# Side-chain changes in a nanobody designed against ribonuclease VapC

## The target and its site

The target is VapC from Actinomycetota, a ribonuclease of the kind found in bacterial toxin–antitoxin systems. The site combines a helical face, the edge of a β-sheet and the adjoining loops.

Target sequence: MAVVVLDSSVLIALLNTSDSHHKACKRFVENSNQSFKISVITLTEVLISPMREGAVVTRRIISALEKRFPDRVAVDEEIAMAAAKIRAHSNLVMPDSIISATALVHSATLVTCDATLAKKHPGAELIR

Starting nanobody: QVQLQESGGGSVQAGGSLKLSCAASGRNFIINEMGWFRQAPGQDREFVATIAPYDIIKYADSVKGRFTISRDNAKNTGYLQMNSLKPEDTAVYYCAARVYDSVTGGPLKDYWGQGTQVTVSS

Computed backbone of the complex, before any changes:
């Protein structure tokens, strides 16, 4: 059961060398033998900034994500209902609730650079 | 180190009920998720049910509507209420738990019980 769900904070940190978590997230991903999953909502969050910049940057980021993180999890009814429970009890914002639900439904460890998400998701691993 | 001990197995006639318990013991642990799996002779171990934080619960299709998973966090104990039992439910039932250290946090570690026999006769 060595399955990990990465949230958008980890992916954003990996993609931006000036991010304060870049080196730590890079070390985590490069040194890990674990299987990584990402929610399709994480794709949404990660692609907003590239899409503002232009098509060339966006295509490059999409290609990199497909190569490195090919295991994508759709938001089906089970995850949607779990996310509603999580939002109702934790007051996480909706994208974080969906990512947290994805980890719980798939029995995965959630790995994040976001301290608020790590505090509210039981058993999360925080990259500092 | 966490240890899991199942109890409540036994023999019943078809249509009967059993309630399994799984007690966790150890030091400095928090149970994140508890689950039940089963293995019939000559078969692979099969998923039955899990309960995760916020009472996010999953069941195998074969047991939906008949089995109910629950837990008591204060007692570090999980339960599986099995109703309307069928001969095909005959198996060794294993408790599993995903646990993190209450002092250091993640990562999650998996623990398994020794199993308890459930036999359902016609």
């Amino acid at each position: 059961m060595a399955v990990v769900v990465l949230d958008s904070s980890v992916l954003i940190a990996l993609l931006n060398t000036s991010d304060s978590h870049h080196k730590a997230c890079k070390r985590f991903v490069e040194n890990s033998n674990q299987s990584f999953k990402i929610s399709v909502i994480t794709l949404t969050e990660v692609l907003i900034s590239p899409m503002r910049e232009g098509a060339v940057v966006t295509r490059r980021i999409i290609s990199a994500l497909e190569k490195r993180f090919p295991d994508r999890v759709a938001v089906d009814e089970e995850i949607a209902m779990a996310a509603a429970k999580i939002r109702a009890h934790s007051n996480l914002v909706m994208p974080d609730s969906i990512i947290s639900a994805t980890a719980l439904v798939h029995s995965a460890t959630l790995v994040t650079c976001d301290a608020t998400l790590a505090k509210k998701h039981p058993g999360a691993e925080l990259i500092r | 180190q966490v240890q899991l001990q199942e109890s409540g197995g036994g023999s019943v006639q078809a249509g009967g009920s059993l309630k399994l318990s799984c007690a966790a013991s150890g030091r400095n642990f928090i149970i994140n998720e508890m689950g039940w799996f089963r293995q019939a002779p000559g078969q692979d171990r099969e998923f039955v049910a899990t309960i995760a934080p916020y009472d996010i619960i999953k069941y195998a299709d074969s047991v939906k509507g008949r089995f109910t998973i629950s837990r008591d966090n204060a007692k570090n104990t999980g339960y599986l209420q099995m109703n309307s039992l069928k001969p095909e439910d005959t198996a060794v039932y294993y408790c599993a738990a995903r646990v993190y250290d209450s002092v250091t946090g993640g990562p999650l570690k998996d623990y398994w019980g020794q199993g308890t026999q459930v036999t359902v006769s016609s």

Numbering is sequential along each chain, with no antibody scheme applied. All structures and binding changes described here come from computation, and none is an experimental observation.

At the start, the binder's CDR2 lies against target helices bearing A82, K85, I86, H89, L104 and V105. Binder E33 in CDR1 hydrogen-bonds to target S107, while CDR3 meets S107, T109 and G123. Each design is made from, and compared with, the baseline, meaning the best design up to that point.

## CDR3 at the target's strands

Changing P to I at position 107 together with L to H at position 108 is predicted to strengthen binding. Binder P107 only grazes target E125, whereas isoleucine nestles against V4, F28, Q34 and T109. Binder H108 keeps the leucine's contact with target T109, reaches G123, and adds hydrogen bonds from its backbone to T109 and to the backbone of G123. Binder Y54, Y100 and G106 also gain hydrogen bonds. Nonpolar burial and polar pairing may both contribute, but neither change is tested alone. Both enter the baseline.

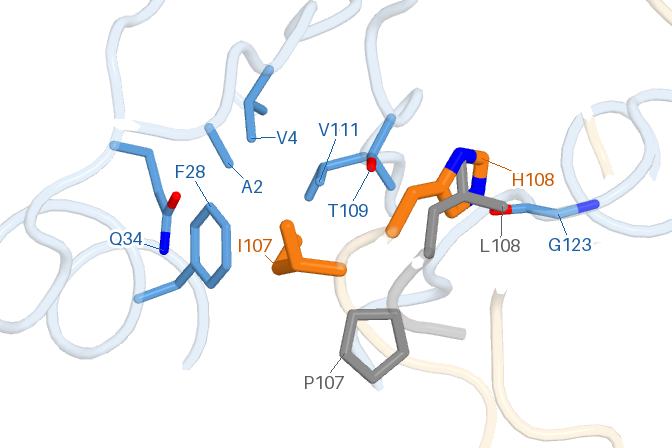
P to I at 107 and L to H at 108 near target V4, F28, Q34, T109 and G123, with old side chains gray, new ones orange and target residues blue. Throughout, dashed lines are the polar contacts of just the one model drawn; a bond that most other predictions lack is treated as absent in the text.

## CDR2 beside target L104 and V105

Changing K to Y at position 58 is predicted to weaken binding greatly. The binder's lysine rests against target E78 and hydrogen-bonds to the backbone of V105. With tyrosine, the binder cannot be placed reliably. A flexible, positive side chain probably suits this acidic neighborhood better than a rigid ring, and K58 stays.

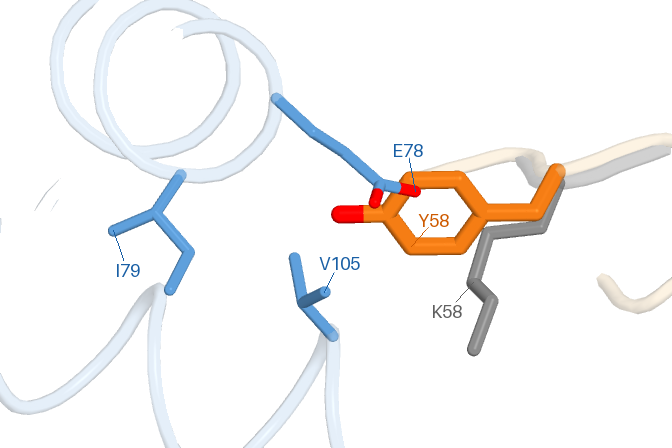
K to Y at 58, overlaid on the earlier design's pose, with target E78, I79 and V105.

With P to V at position 53, the design comes out ahead in the prediction. Both residues sit against target L104 and P122, so the local contacts do not explain the gain. Elsewhere, binder N32 gains a hydrogen bond to the backbone of target P122, Y100 shifts its hydrogen bond from the backbone of G123 to that of A124, and H108 packs less against G123. Removing the proline ring may let the loops settle differently. V53 is carried forward.

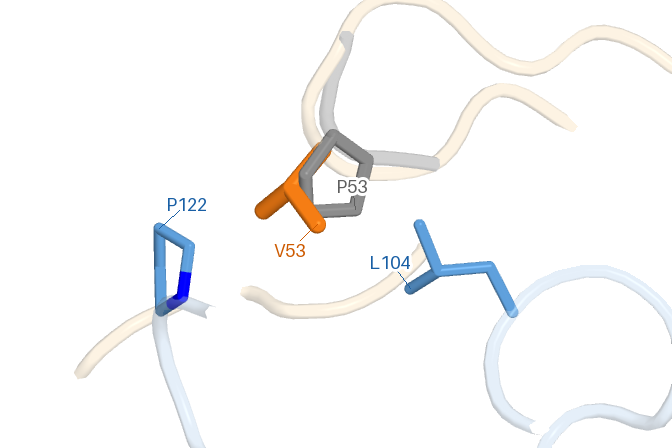
P to V at 53, with target L104 and P122.

## CDR3 and CDR1 along target P122 to E125

For D to N at position 101, the predicted effect is strongly negative. Neither residue touches the target consistently, yet binder Y100 loses its hydrogen bond to the backbone of A124 and I107 loses contact with target V4. The aspartate may help shape CDR3, although the contacts cannot establish this. The baseline keeps D101.

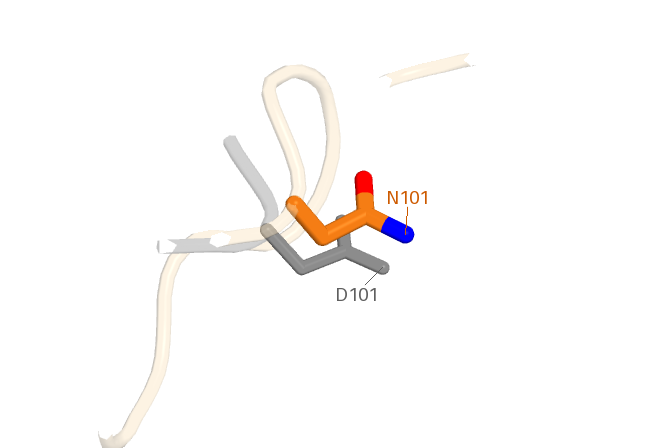
D to N at 101, with no target residue near enough to be drawn.

Changing Y to N at position 100 gives a much poorer predicted binder. The tyrosine lies along target G123, A124 and E125, hydrogen-bonding to E125 and to the backbone of A124. The asparagine design has no dependable binding geometry. Asparagine can form hydrogen bonds but presumably lacks the ring's reach and surface, and the change is dropped.

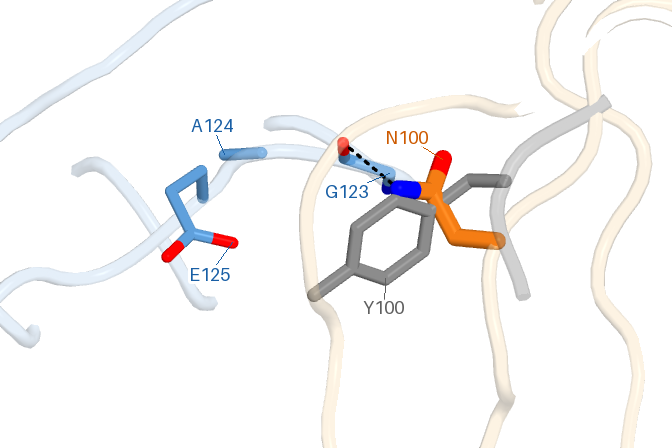
Y to N at 100, with target G123, A124 and E125.

Changing N to V at position 32 is predicted to be helpful. The binder gives up the asparagine's hydrogen bond to the backbone of target P122, and valine only brushes L104, P122 and G123. Meanwhile, binder R98 gains a hydrogen bond to the backbone of target A108. The benefit may be indirect, or a small nonpolar residue may simply suit these nonpolar neighbors. V32 joins the baseline.

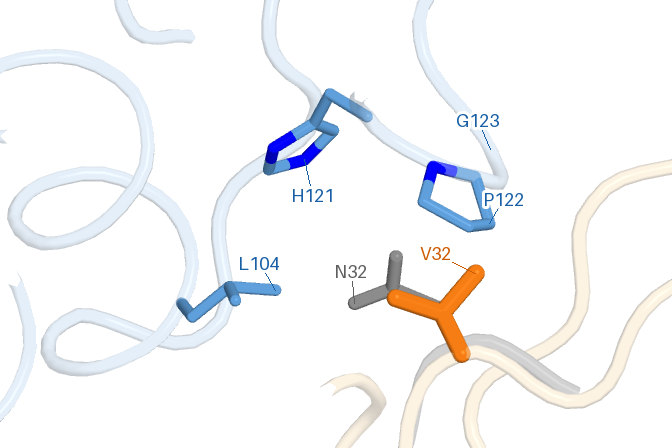
N to V at 32, with target L104, H121, P122 and G123.

## The H89 helix and the target's loops

Changing Y to D at position 54 is predicted to be very harmful. The binder's tyrosine fits against target I86, H89, S90 and P122 and hydrogen-bonds to the backbone of K120. With aspartate, the placement of the binder becomes uncertain. Losing the broad ring against this partly nonpolar surface is the likely cause, and Y54 stays.

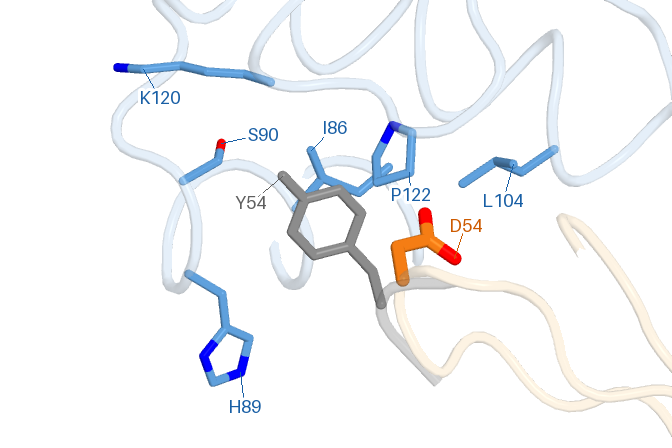
Y to D at 54, overlaid on the earlier design's pose, with target I86, H89, S90, K120 and P122.

A design combining Y to E at position 54 with R to T at position 98 falls far behind in the prediction. It removes both the ring beside target H89 and the arginine that lies on S107 and hydrogen-bonds to the backbones of S107 and A108. No reliable complex emerges. Either loss could be responsible, and neither change is kept.

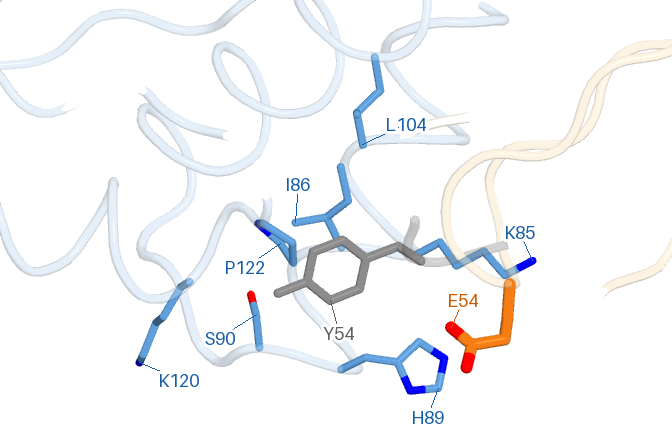
Y to E at 54, overlaid on the earlier design's pose, with target I86, H89, S90, K120 and P122.

For G to S at position 106, binding is predicted to weaken sharply. The backbone hydrogen bond from this position to target E125 survives, but binder R98 and Y100 lose theirs to the backbones of A108 and A124, respectively. Glycine may permit a loop shape that serine disfavors, and it is retained.

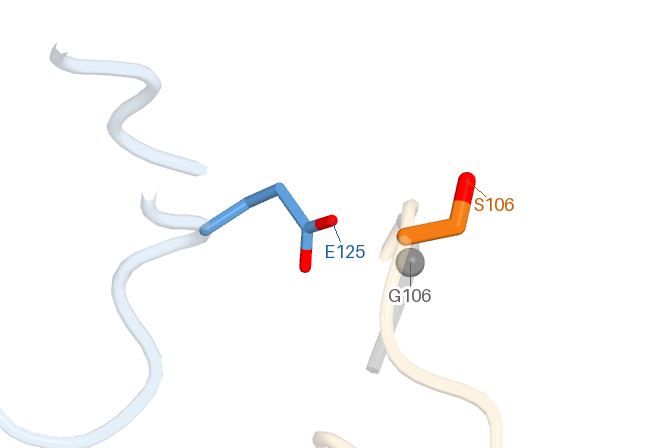
G to S at 106, with target E125.

Pairing R to T at position 98 with Y to L at position 100 yields a far poorer predicted binder, whose position on the target is unresolved. Threonine is probably too short to replace the arginine's bonds to target S107 and A108, and leucine has no hydroxyl to offer A124 or E125. Their separate effects are unknown, and the baseline stands.

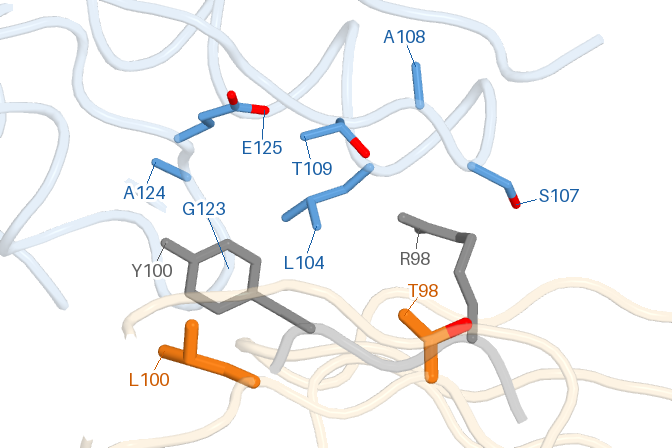
R to T at 98 and Y to L at 100, with target S107, A108, G123, A124 and E125.

Changing Y to P at position 54 has a large negative predicted effect, with no trustworthy docking arrangement. Proline is uncharged, so added negative charge cannot be the whole explanation at this position. Every replacement tried lacks the aromatic ring that covers target I86, H89, S90 and P122. The tyrosine remains.

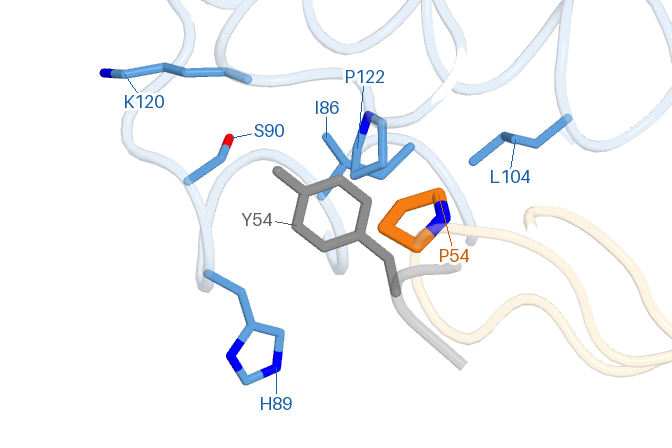
Y to P at 54, overlaid on the earlier design's pose, with target I86, H89, S90, K120 and P122.

## The F28 patch and the region around L104 and S107

Changing I to V at position 107 is predicted to be harmless, with no real gain. Valine keeps contact with target Q34 and T109 and meets A2 in place of V4 and F28. The patch appears to accept either branched nonpolar residue, and the baseline retains isoleucine.

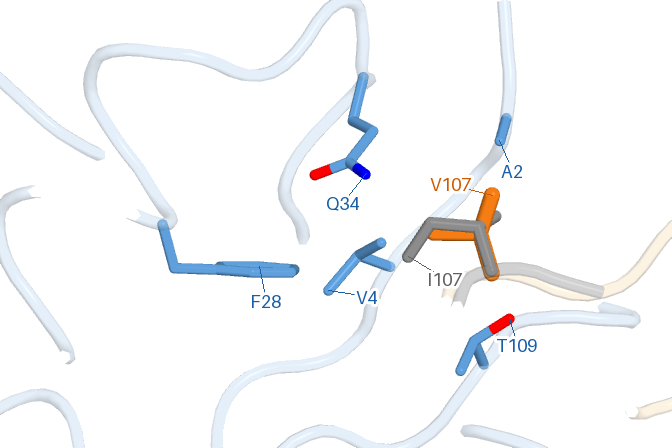
I to V at 107, with target A2, V4, F28, Q34 and T109.

With R to Q at position 98, the design comes out well behind in the prediction, and its binding mode is uncertain. Glutamine is polar but, like threonine, shorter than arginine and uncharged. The backbones of target S107 and A108 seem to need arginine's reach and its hydrogen-bonding guanidinium group. R98 stays.

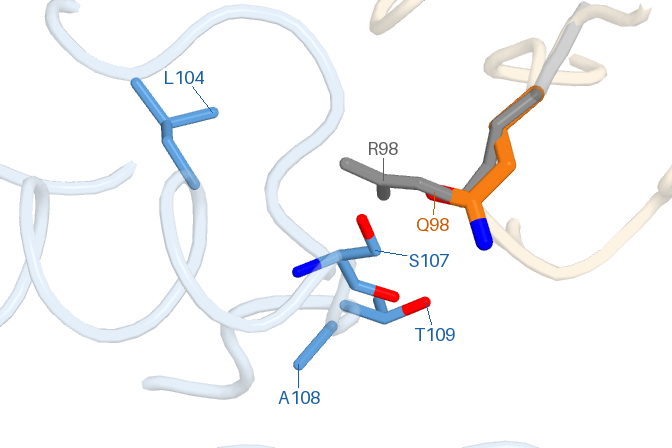
R to Q at 98, overlaid on the earlier design's pose, with target L104, S107, A108 and T109.

Changing A to V at position 52 is predicted to weaken binding. Valine turns a faint contact with target L104 into a full one, binder I56 gains contact with I86, and the backbone of Y54 gains a hydrogen bond to K85. However, binder K58 and R98 lose their hydrogen bonds to the backbones of V105 and A108, respectively. The added bulk may nudge the binder away from these partners, and alanine is kept.

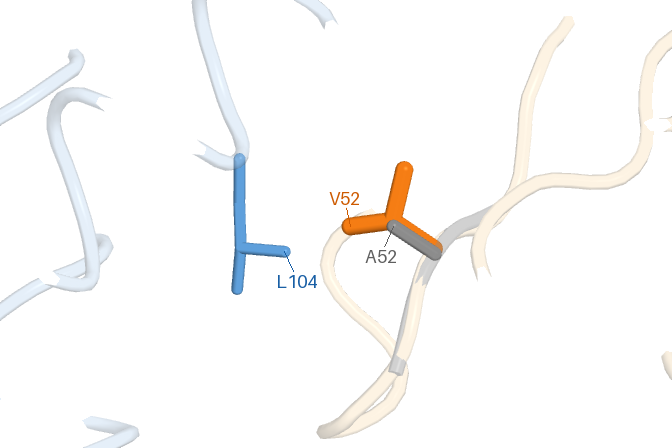
A to V at 52, with target L104.

Combining Y to D at position 54 with R to Q at position 98 is predicted to be severely harmful. The ring against target H89 and the arginine at S107 are both gone, and the binder again lacks a dependable placement. Each change alone carries a large predicted penalty, and the pair is discarded.

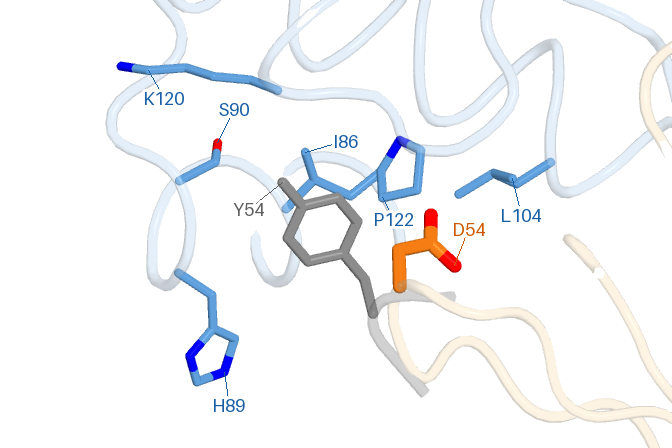
Y to D at 54, overlaid on the earlier design's pose, with target I86, H89, S90, K120 and P122.

## What the target wants from a binder

The best design carries N to V at position 32, P to V at 53, P to I at 107 and L to H at 108. It is a far better predicted binder than the start, and its interface is modelled with confidence.

Final nanobody: QVQLQESGGGSVQAGGSLKLSCAASGRNFIIVEMGWFRQAPGQDREFVATIAVYDIIKYADSVKGRFTISRDNAKNTGYLQMNSLKPEDTAVYYCAARVYDSVTGGIHKDYWGQGTQVTVSS

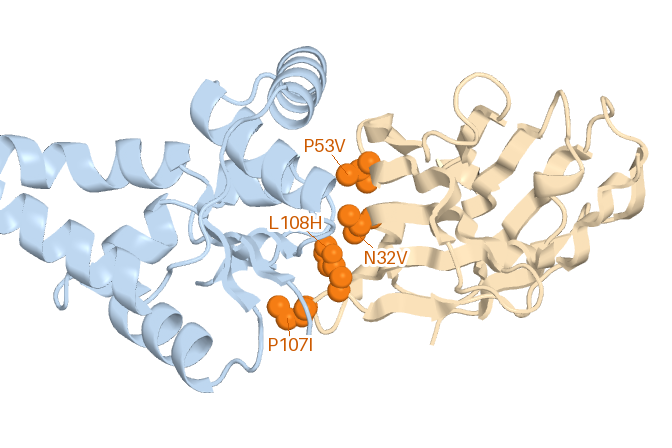
The final complex, with the target pale blue, the binder pale orange and side chains that differ from the start as orange spheres.

The predictions favor aromatic residues with a hydroxyl at binder positions 54 and 100: one tyrosine against target I86, H89, S90 and P122, the other along G123 to E125. They also favor long, positive side chains that reach the target's backbone, with K58 at V105 and R98 at S107 and A108.

Branched nonpolar residues suit binder positions 32 and 53, near target L104 and P122, and position 107, beside Q34 and T109. H108 supplies hydrogen bonds to target T109 and G123, although its benefit is seen only together with I107. Binder E33, D55 and I56 also contact the target but are untested.

The predictions argue against removing either tyrosine, shortening R98, placing a ring at 58 or enlarging A52. They also favor leaving D101 and G106 alone, since even small changes there disturb contacts elsewhere in CDR3.